# Nanobody design against glutaredoxin

This site on glutaredoxin asks a binder to handle two kinds of chemistry at once. Several acidic side chains need polar partners to make up for the water they lose on binding, while hydrophobic side chains and the backbone at the N-terminus share the same surface. All structures and binding effects described here come from computation, not experiment.

Target sequence: MKATHVKGKDRGHIFLFALSTCGWCRKTKRLLQNLGVAYEYIDVDLLKGKEKTEAEKEMRRWSPRTSFPTLVINDEKSVVGFDEARIREAIGI

Starting nanobody: QVQLVESGGGLVQAEGSLRLSCLVSGDIFSRYSPGWYRQAPGKQREFVARIFFPDLETYADSVRGRFTISKDNSKKTLYLQMGSLQPEDTAVYYCRLNSSKYYWGQGTQVTVSS

Predicted structure:
């Protein structure tokens, strides 16, 4: 399966689990874009079969209730839901 | 102690192919997303490709469809298959494990002549 890469300043591996129809996910994408940071995302609702199952399994490591959005930083930290202050802190801005 | 060692670079004609390898010493290969970056002379280092959890590949737009990233967990090795190479792909290629410690290799030179 393939994620979307959005160009920006390298602040580490910033990965977003999103839904294509989720307003909070769109707000998170907009915040990251306004900050000018590079990030990657997948829209989990657009995945099928084994790919969707694998994405949901990984997401549960970071967000046990599979809440959207879930942001993962450097494979070590996560921010569940939209929280600008927590996102900035996790990225180091 | 962790070291990342790239190999497989060299001189190749345009439209040619190369396969890069990155051997990771130490016990952290499966902990962090492995990826490739490159730096051309006079330019900043740029993202090329990454793997996050099983089979999630991400590519820069400039290499999508031409490059393929893969890994072998048992050999602790990351690969980059580069096809349809062009002169603008000339760079030092670095492998990286994305962590707060920012583990980098020393790089391997790829030169694409026209």

Numbering runs sequentially along each chain and follows no antibody scheme. Target residues are labeled as such, and all others belong to the nanobody. Each variant is built on and compared with the incumbent, the best design so far.

Variant 1. Glu57 to Gln and Thr58 to Pro alter CDR2. The Glu57 backbone hydrogen-bonds to the backbone of target Met1 and Ala3, while Thr58 lies against target Ala3, His5 and Glu40 and hydrogen-bonds to the last. The variant ranks far lower, and no reliable complex emerges. Proline restricts the backbone and lacks an amide hydrogen, so it may disturb the neighboring backbone pairing.

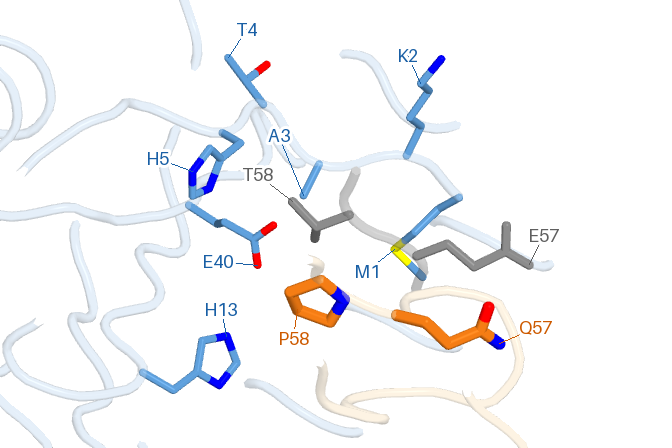
Thr58 to Pro and Glu57 to Gln near target Met1, Ala3, His5 and Glu40, with old side chains gray, new ones orange and target residues blue. Each close-up shows one of several predicted models, with close polar atoms joined by dashes; the description keeps to bonds found in a majority of the models.

Variant 2. Phe53 to Leu changes a CDR2 ring resting on target Met1, Phe17 and Glu58, and Ser100 to Gly removes a CDR3 hydroxyl bonded to target Glu76. Predicted affinity falls. Leu53 only grazes the target, Gly100 makes no lasting contact, and Tyr32 also loses target Glu76. Thinner contact in both regions probably explains the drop.

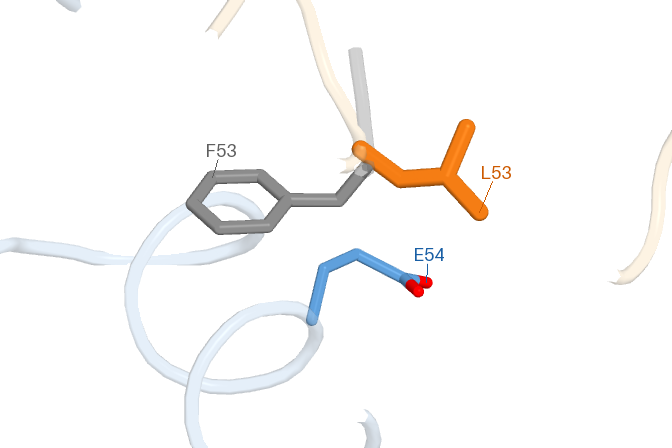
Phe53 to Leu near target Glu54, with the old binder overlaid on the new pose.

Variant 3. Phe53 to Glu replaces the same ring, and Asn98 to Tyr enlarges a CDR3 residue that contacts target His13. The pair is computed to be strongly unfavorable, leaving the binding mode uncertain. A carboxylate near target Phe17 and Glu58 could suffer both burial and repulsion, though the tyrosine may contribute.

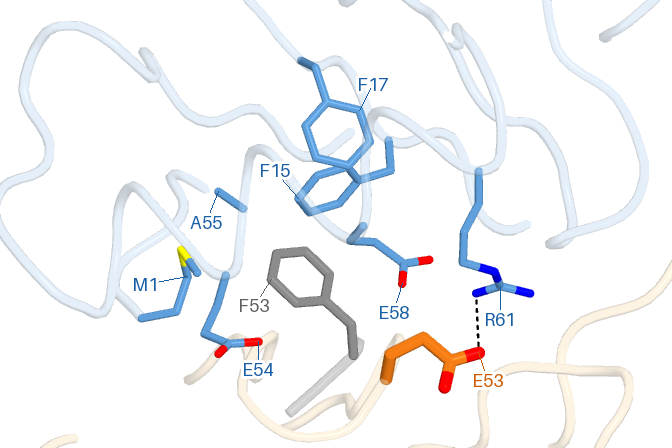
Phe53 to Glu among target Met1, Phe15, Phe17 and Glu58.

Variant 4. The mutations are Arg31 to His, Arg50 to Asn and Thr58 to Arg. Arg31 in CDR1 brushes target Asp75, Arg50 in CDR2 lies on target His13 and salt-bridges target Glu40, and Thr58 also bonds to that glutamate. Predicted affinity falls sharply, with no dependable pose. Losing the salt bridge and crowding position 58 are both plausible causes.

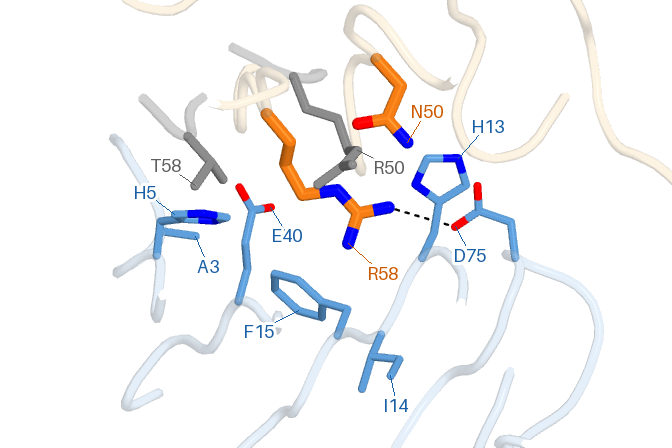
Thr58 to Arg and Arg50 to Asn around target His5, His13 and Glu40.

Variant 5. Phe52 to Thr shrinks a CDR2 side chain touching target His13, Phe15 and Asp75, while Glu57 to Thr changes the residue paired with the target's N-terminal backbone. This variant ranks higher and becomes the incumbent. Thr52 still meets target His13, Thr57 keeps the backbone bonds, and Tyr102 gains a hydrogen bond to the backbone of target Arg11. Less bulk at 52 or less negative charge near an acidic surface could account for the gain.

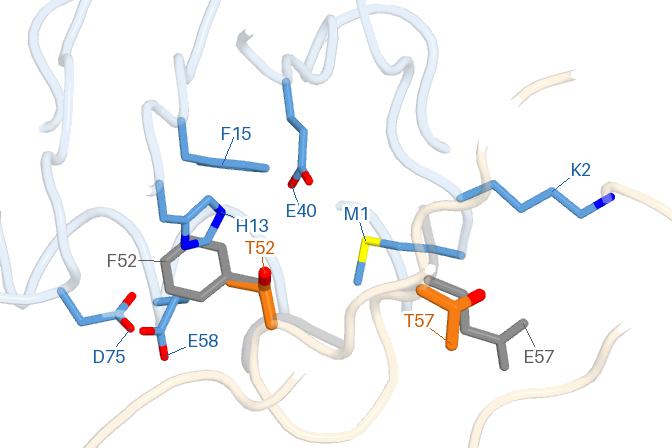
Phe52 to Thr and Glu57 to Thr with target Met1, His13, Phe15 and Asp75.

Variant 6. Tyr32 to Gln removes a CDR1 ring that rests on and hydrogen-bonds to target Glu76, and Arg50 to Ser shortens the salt-bridge partner of target Glu40. Together they are expected to hurt badly. Gln32 just reaches target Asp75, Ser50 offers target Glu40 only a neutral hydrogen bond, and Asp55 loses its backbone bond to target Met1. Both glutamates seem less well served.

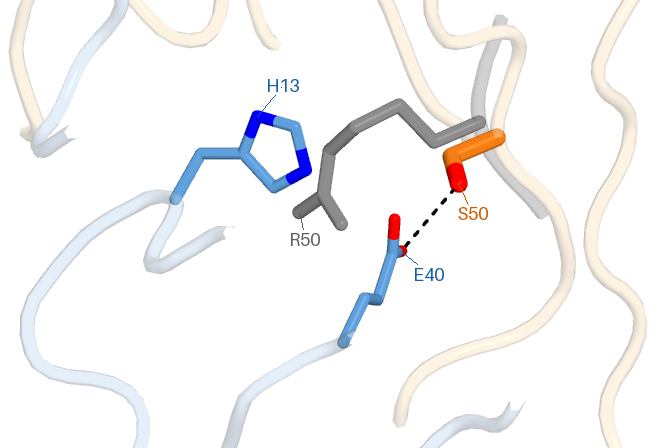
Arg50 to Ser beside target His13 and Glu40.

Variant 7. Ser33 to Lys replaces a CDR1 residue hydrogen-bonded to target Asp75, and Arg96 to Thr replaces the CDR3 salt-bridge partner of target Asp10. The variant ranks lower. Lys33 forms a salt bridge with target Asp75, but Thr96 has no stable contact and Tyr32 loses target Glu76. The new ion pair apparently cannot cover those losses.

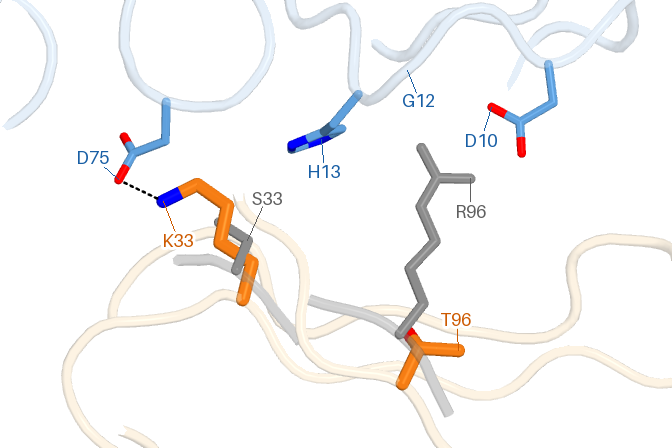
Ser33 to Lys and Arg96 to Thr with target Asp10, His13 and Asp75.

Variant 8. Leu56 to Arg affects a CDR2 side chain nestled among target Met1, Lys2, Ala3 and Phe15, and Thr58 to Ser trims a methyl group near target Ala3, His5 and Glu40. The change is computed to be highly unfavorable, and the complex cannot be modeled with confidence. Placing a charge in a largely hydrophobic patch is the likelier problem.

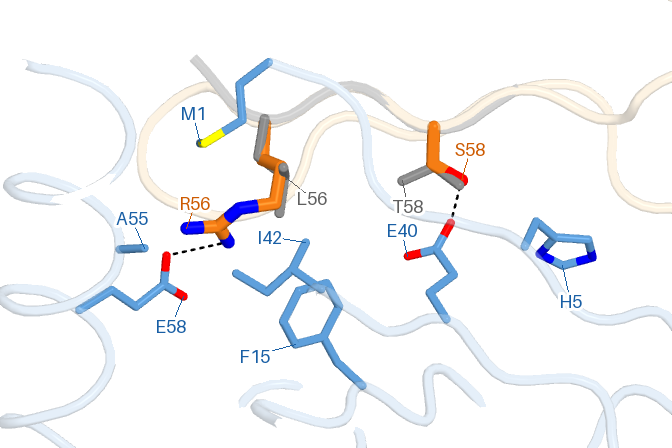
Leu56 to Arg and Thr58 to Ser near target Met1, His5, Phe15 and Glu40.

Variant 9. Tyr32 to Lys puts a cation where the ring meets target Glu76, and Leu56 to Ile reshapes the side chain on target Met1, Lys2, Ala3 and Phe15. Predicted affinity rises markedly, and both mutations enter the incumbent. Lys32 salt-bridges target Glu76, which Ser100 releases, and Ile56 keeps all the old partners except target Lys2. Thr52 gains a hydrogen bond to target His13, and Phe53 reaches target Trp62. Better charge matching and a better seated CDR2 may both contribute.

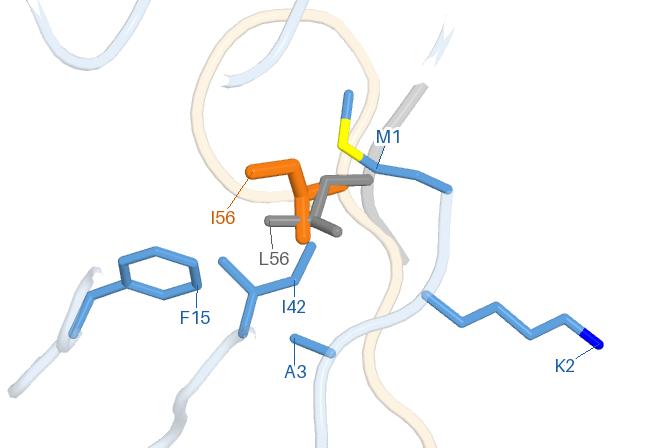
Leu56 to Ile against target Met1, Ala3, Phe15 and Ile42.

Variant 10. Asp55 to Tyr changes a CDR2 residue that is backbone-bonded to target Met1 and close to the like charge of target Glu54. Asn98 to His changes a contact with target His13. The ranking is essentially level, so the incumbent stays. Tyr55 keeps the backbone bond, while His98 hydrogen-bonds to target Asp10 and lies on target Gly12 and His13. The contacts do not explain why these additions bring no gain.

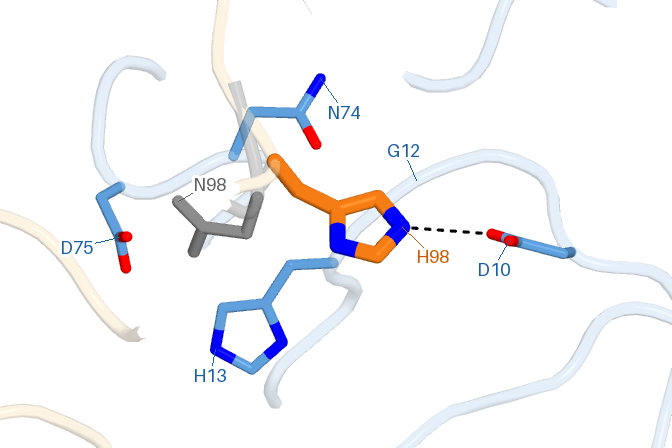
Asn98 to His with target Asp10, Gly12 and His13.

Variant 11. Thr52 to Asp replaces a residue now hydrogen-bonded to target His13 and Glu40 and touching target Phe15. Ser99 to Arg lengthens a CDR3 residue that skims target Asn74 and Glu76. The variant ranks much lower and yields no trustworthy pose. Asp52 would set one carboxylate against another, a likely source of repulsion.

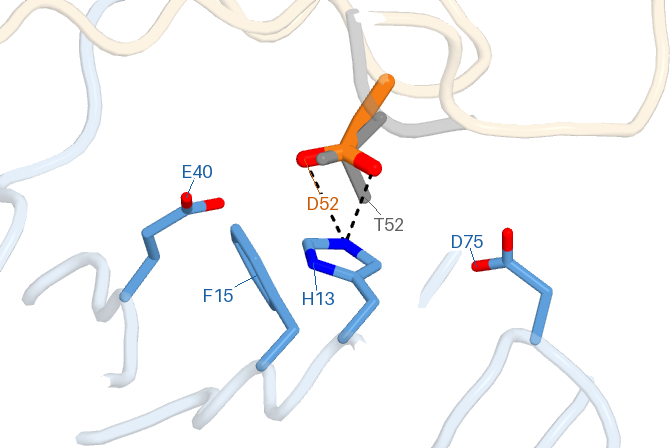
Thr52 to Asp among target His13, Phe15, Glu40 and Asp75.

Variant 12. Ser33 to Arg and Asn98 to Arg place long cations at the contacts with target Asp75 and His13, respectively. They are expected to hurt severely, and no convincing complex forms. Although the charge suits an acidic surface, there may be too little room for these side chains.

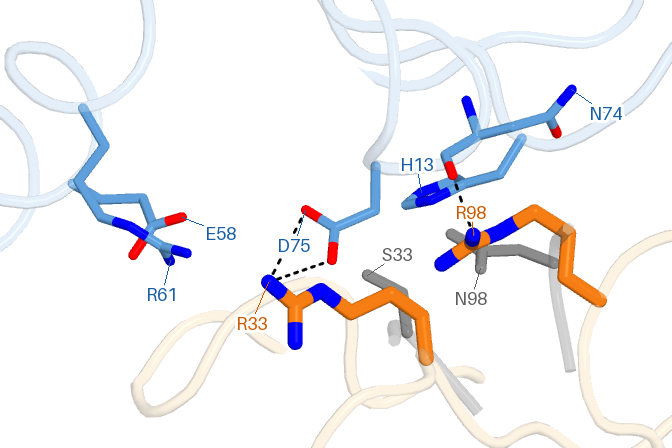
Ser33 to Arg and Asn98 to Arg near target His13, Asn74 and Asp75.

Variant 13. Lys32 to Arg swaps the cation paired with target Glu76, and Phe53 to Tyr adds a hydroxyl to a ring contacting target Phe15, Phe17, Glu58, Trp62 and Val72. Predicted affinity holds about steady, and neither mutation is kept. Arg32 retains the salt bridge and bonds to the backbone of target Asn74, whereas Tyr53 touches only target Glu58. A gain and a loss may cancel, or both may be minor.

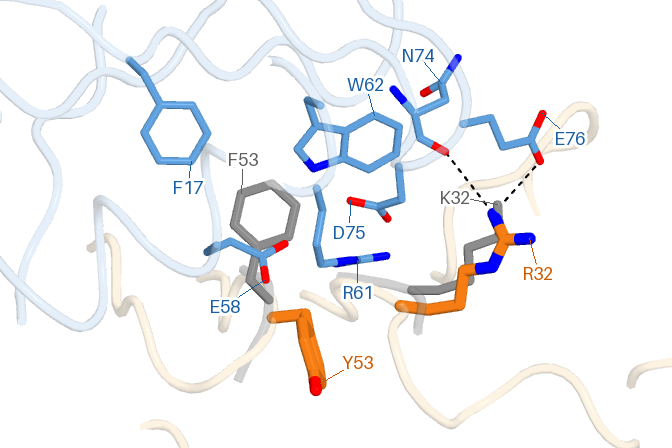
Phe53 to Tyr and Lys32 to Arg with target Glu58, Trp62, Asn74 and Glu76.

Variant 14. Arg50 to His alters the salt-bridge partner of target Glu40, and Asn98 to Leu makes a contact with target His13 nonpolar. The pair is computed to be unfavorable. Leu98 still touches that histidine, but His50 leaves it and gives target Glu40 a hydrogen bond in place of the ion pair. As in variants 4 and 6, arginine's charge and reach seem hard to replace.

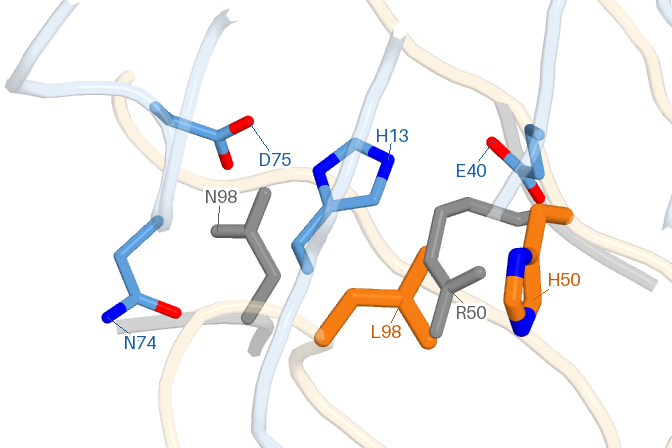
Arg50 to His and Asn98 to Leu beside target His13 and Glu40.

Variant 15. Arg31 to Leu removes a positive charge near target Arg61, and Ser33 to Thr adds a methyl group to the residue hydrogen-bonded to target Asp75. Predicted affinity falls steeply. Leu31 finds no lasting partner, Thr33 touches target His13 and Asp75 without hydrogen bonds, and Lys32 loses its salt bridge. Weaker polar contact across CDR1 probably outweighs any relief of repulsion.

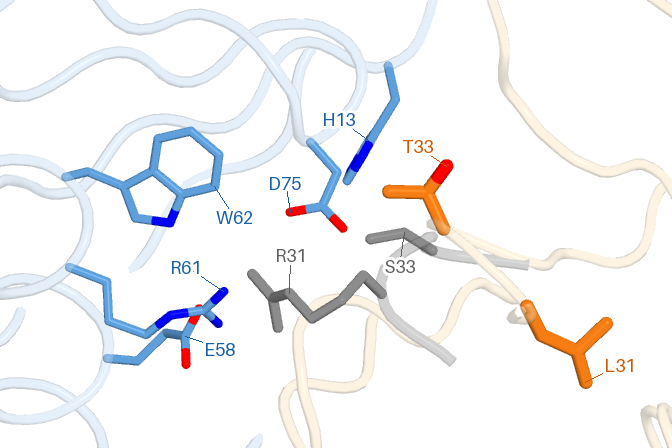
Ser33 to Thr and Arg31 to Leu with target His13, Arg61 and Asp75.

Variant 16. Ile56 to Leu restores the original side chain on target Met1, Ala3 and Phe15, and Asn98 to Gly deletes one touching target His13. The result ranks far below the incumbent. Leu56 adds contacts with target Lys2 and Ile42, yet Gly98 hardly engages, Phe53 leaves target Trp62 and Val72, and the Lys32 salt bridge disappears. Alongside variant 9, this suggests that isoleucine seats CDR2 better, though a looser CDR3 could also be responsible.

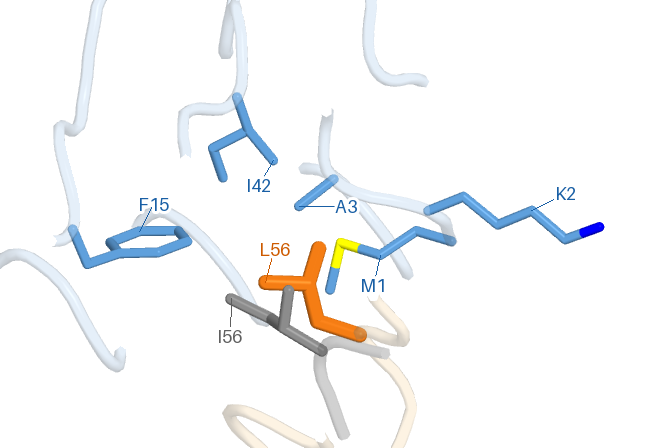
Ile56 to Leu against target Met1, Lys2, Ala3, Phe15 and Ile42.

Variant 17. The mutations are Ser33 to Asn, Thr58 to Ala and Tyr102 to Ile. Ser33 bonds to target Asp75, Thr58 contacts target Ala3, His5 and Glu40, and Tyr102 in CDR3 now has no steady partner. The set is expected to help and is carried forward. Asn33 hydrogen-bonds to target His13, Ala58 rests on target Ala3 and Glu40, and Ile102 grazes target Gly12. Arg31 gains a salt bridge to target Asp75. These new polar contacts may outweigh the loss of the Lys32 salt bridge and of Phe53 contacts with target Phe15 and Phe17.

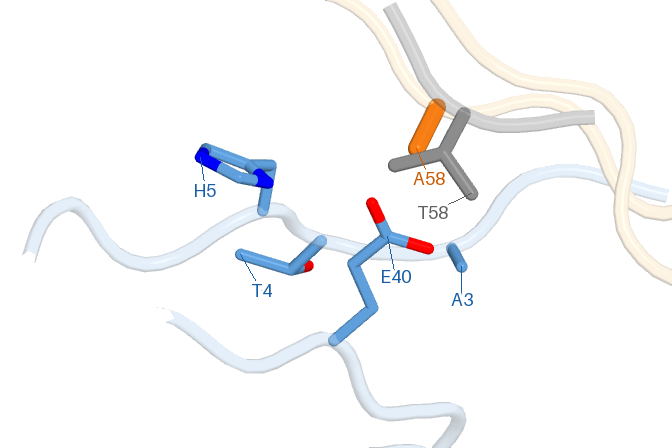
Thr58 to Ala beside target Ala3, His5 and Glu40.

Variant 18. Thr52 to His enlarges the residue on target His13 and Phe15, and Ser99 to Thr modifies a glancing contact with target Asn74. This is computed to be very unfavorable. Thr99 stays peripheral and His52 adds a hydrogen bond to target Glu40, but Arg50 no longer lies against that glutamate and Arg31 loses its bridge to target Asp75. A ring at 52 may displace its neighbors, consistent with variant 5.

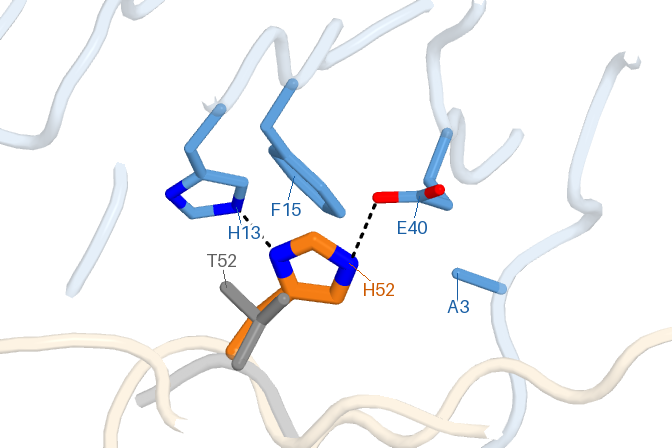
Thr52 to His among target His13, Phe15 and Glu40.

Variant 19. The mutations are Thr57 to Tyr, Arg96 to Asn and Ile102 to Gln. Thr57 pairs with the backbone of target Met1 and Ala3, Arg96 salt-bridges target Asp10, and Ile102 brushes target Gly12. Predicted affinity falls. Tyr57 preserves the pairing and Gln102 bonds to target Asn74, but Asn96 has no lasting contact and Asn33 loses its bond to target His13. As in variant 7, the missing Arg96 salt bridge is a likely cost.

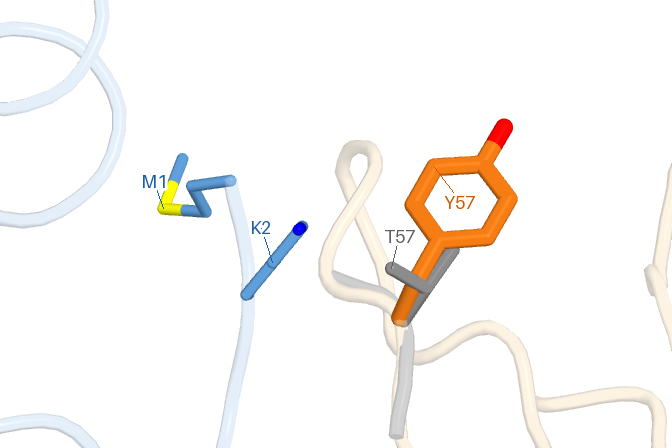
Thr57 to Tyr next to target Met1 and Lys2.

The best design is variant 17, which ranks far above the start and has a confidently modeled interface. It carries Lys32, Asn33, Thr52, Ile56, Thr57, Ala58 and Ile102.

Final nanobody: QVQLVESGGGLVQAEGSLRLSCLVSGDIFSRKNPGWYRQAPGKQREFVARITFPDITAYADSVRGRFTISKDNSKKTLYLQMGSLQPEDTAVYYCRLNSSKIYWGQGTQVTVSS

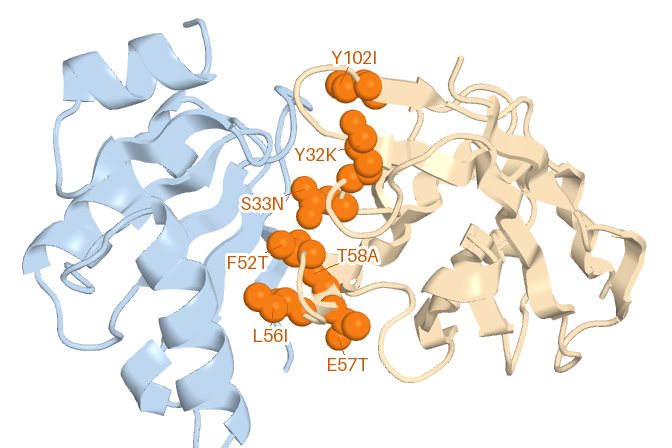
The whole final complex, with the target pale blue, the binder pale orange and side chains that differ from the start as orange spheres.

Because mutations come in groups, preferences at single positions are inferences. The predictions favor arginines that meet the target's acids: Arg50 for Glu40, Arg96 for Asp10, and Arg31 for Asp75 and Glu58. Position 32 accepts lysine or arginine, although its salt bridge appears dispensable. Around target His13 they favor compact polar residues, namely Asn33, Thr52 and Asn98, with histidine also tolerated at 98.

At the target's N-terminus, positions 55 and 57 bind through their backbones and accept varied side chains. Between them, the predictions favor Ile56 against target Met1, Ala3, Phe15 and Ile42, with a small residue at 58 and an aromatic ring at 53. They disfavor acids at 52 or 53, a ring at 52, long cations at 33, 56, 58 or 98, proline at 58, and giving up Arg50 or Arg96.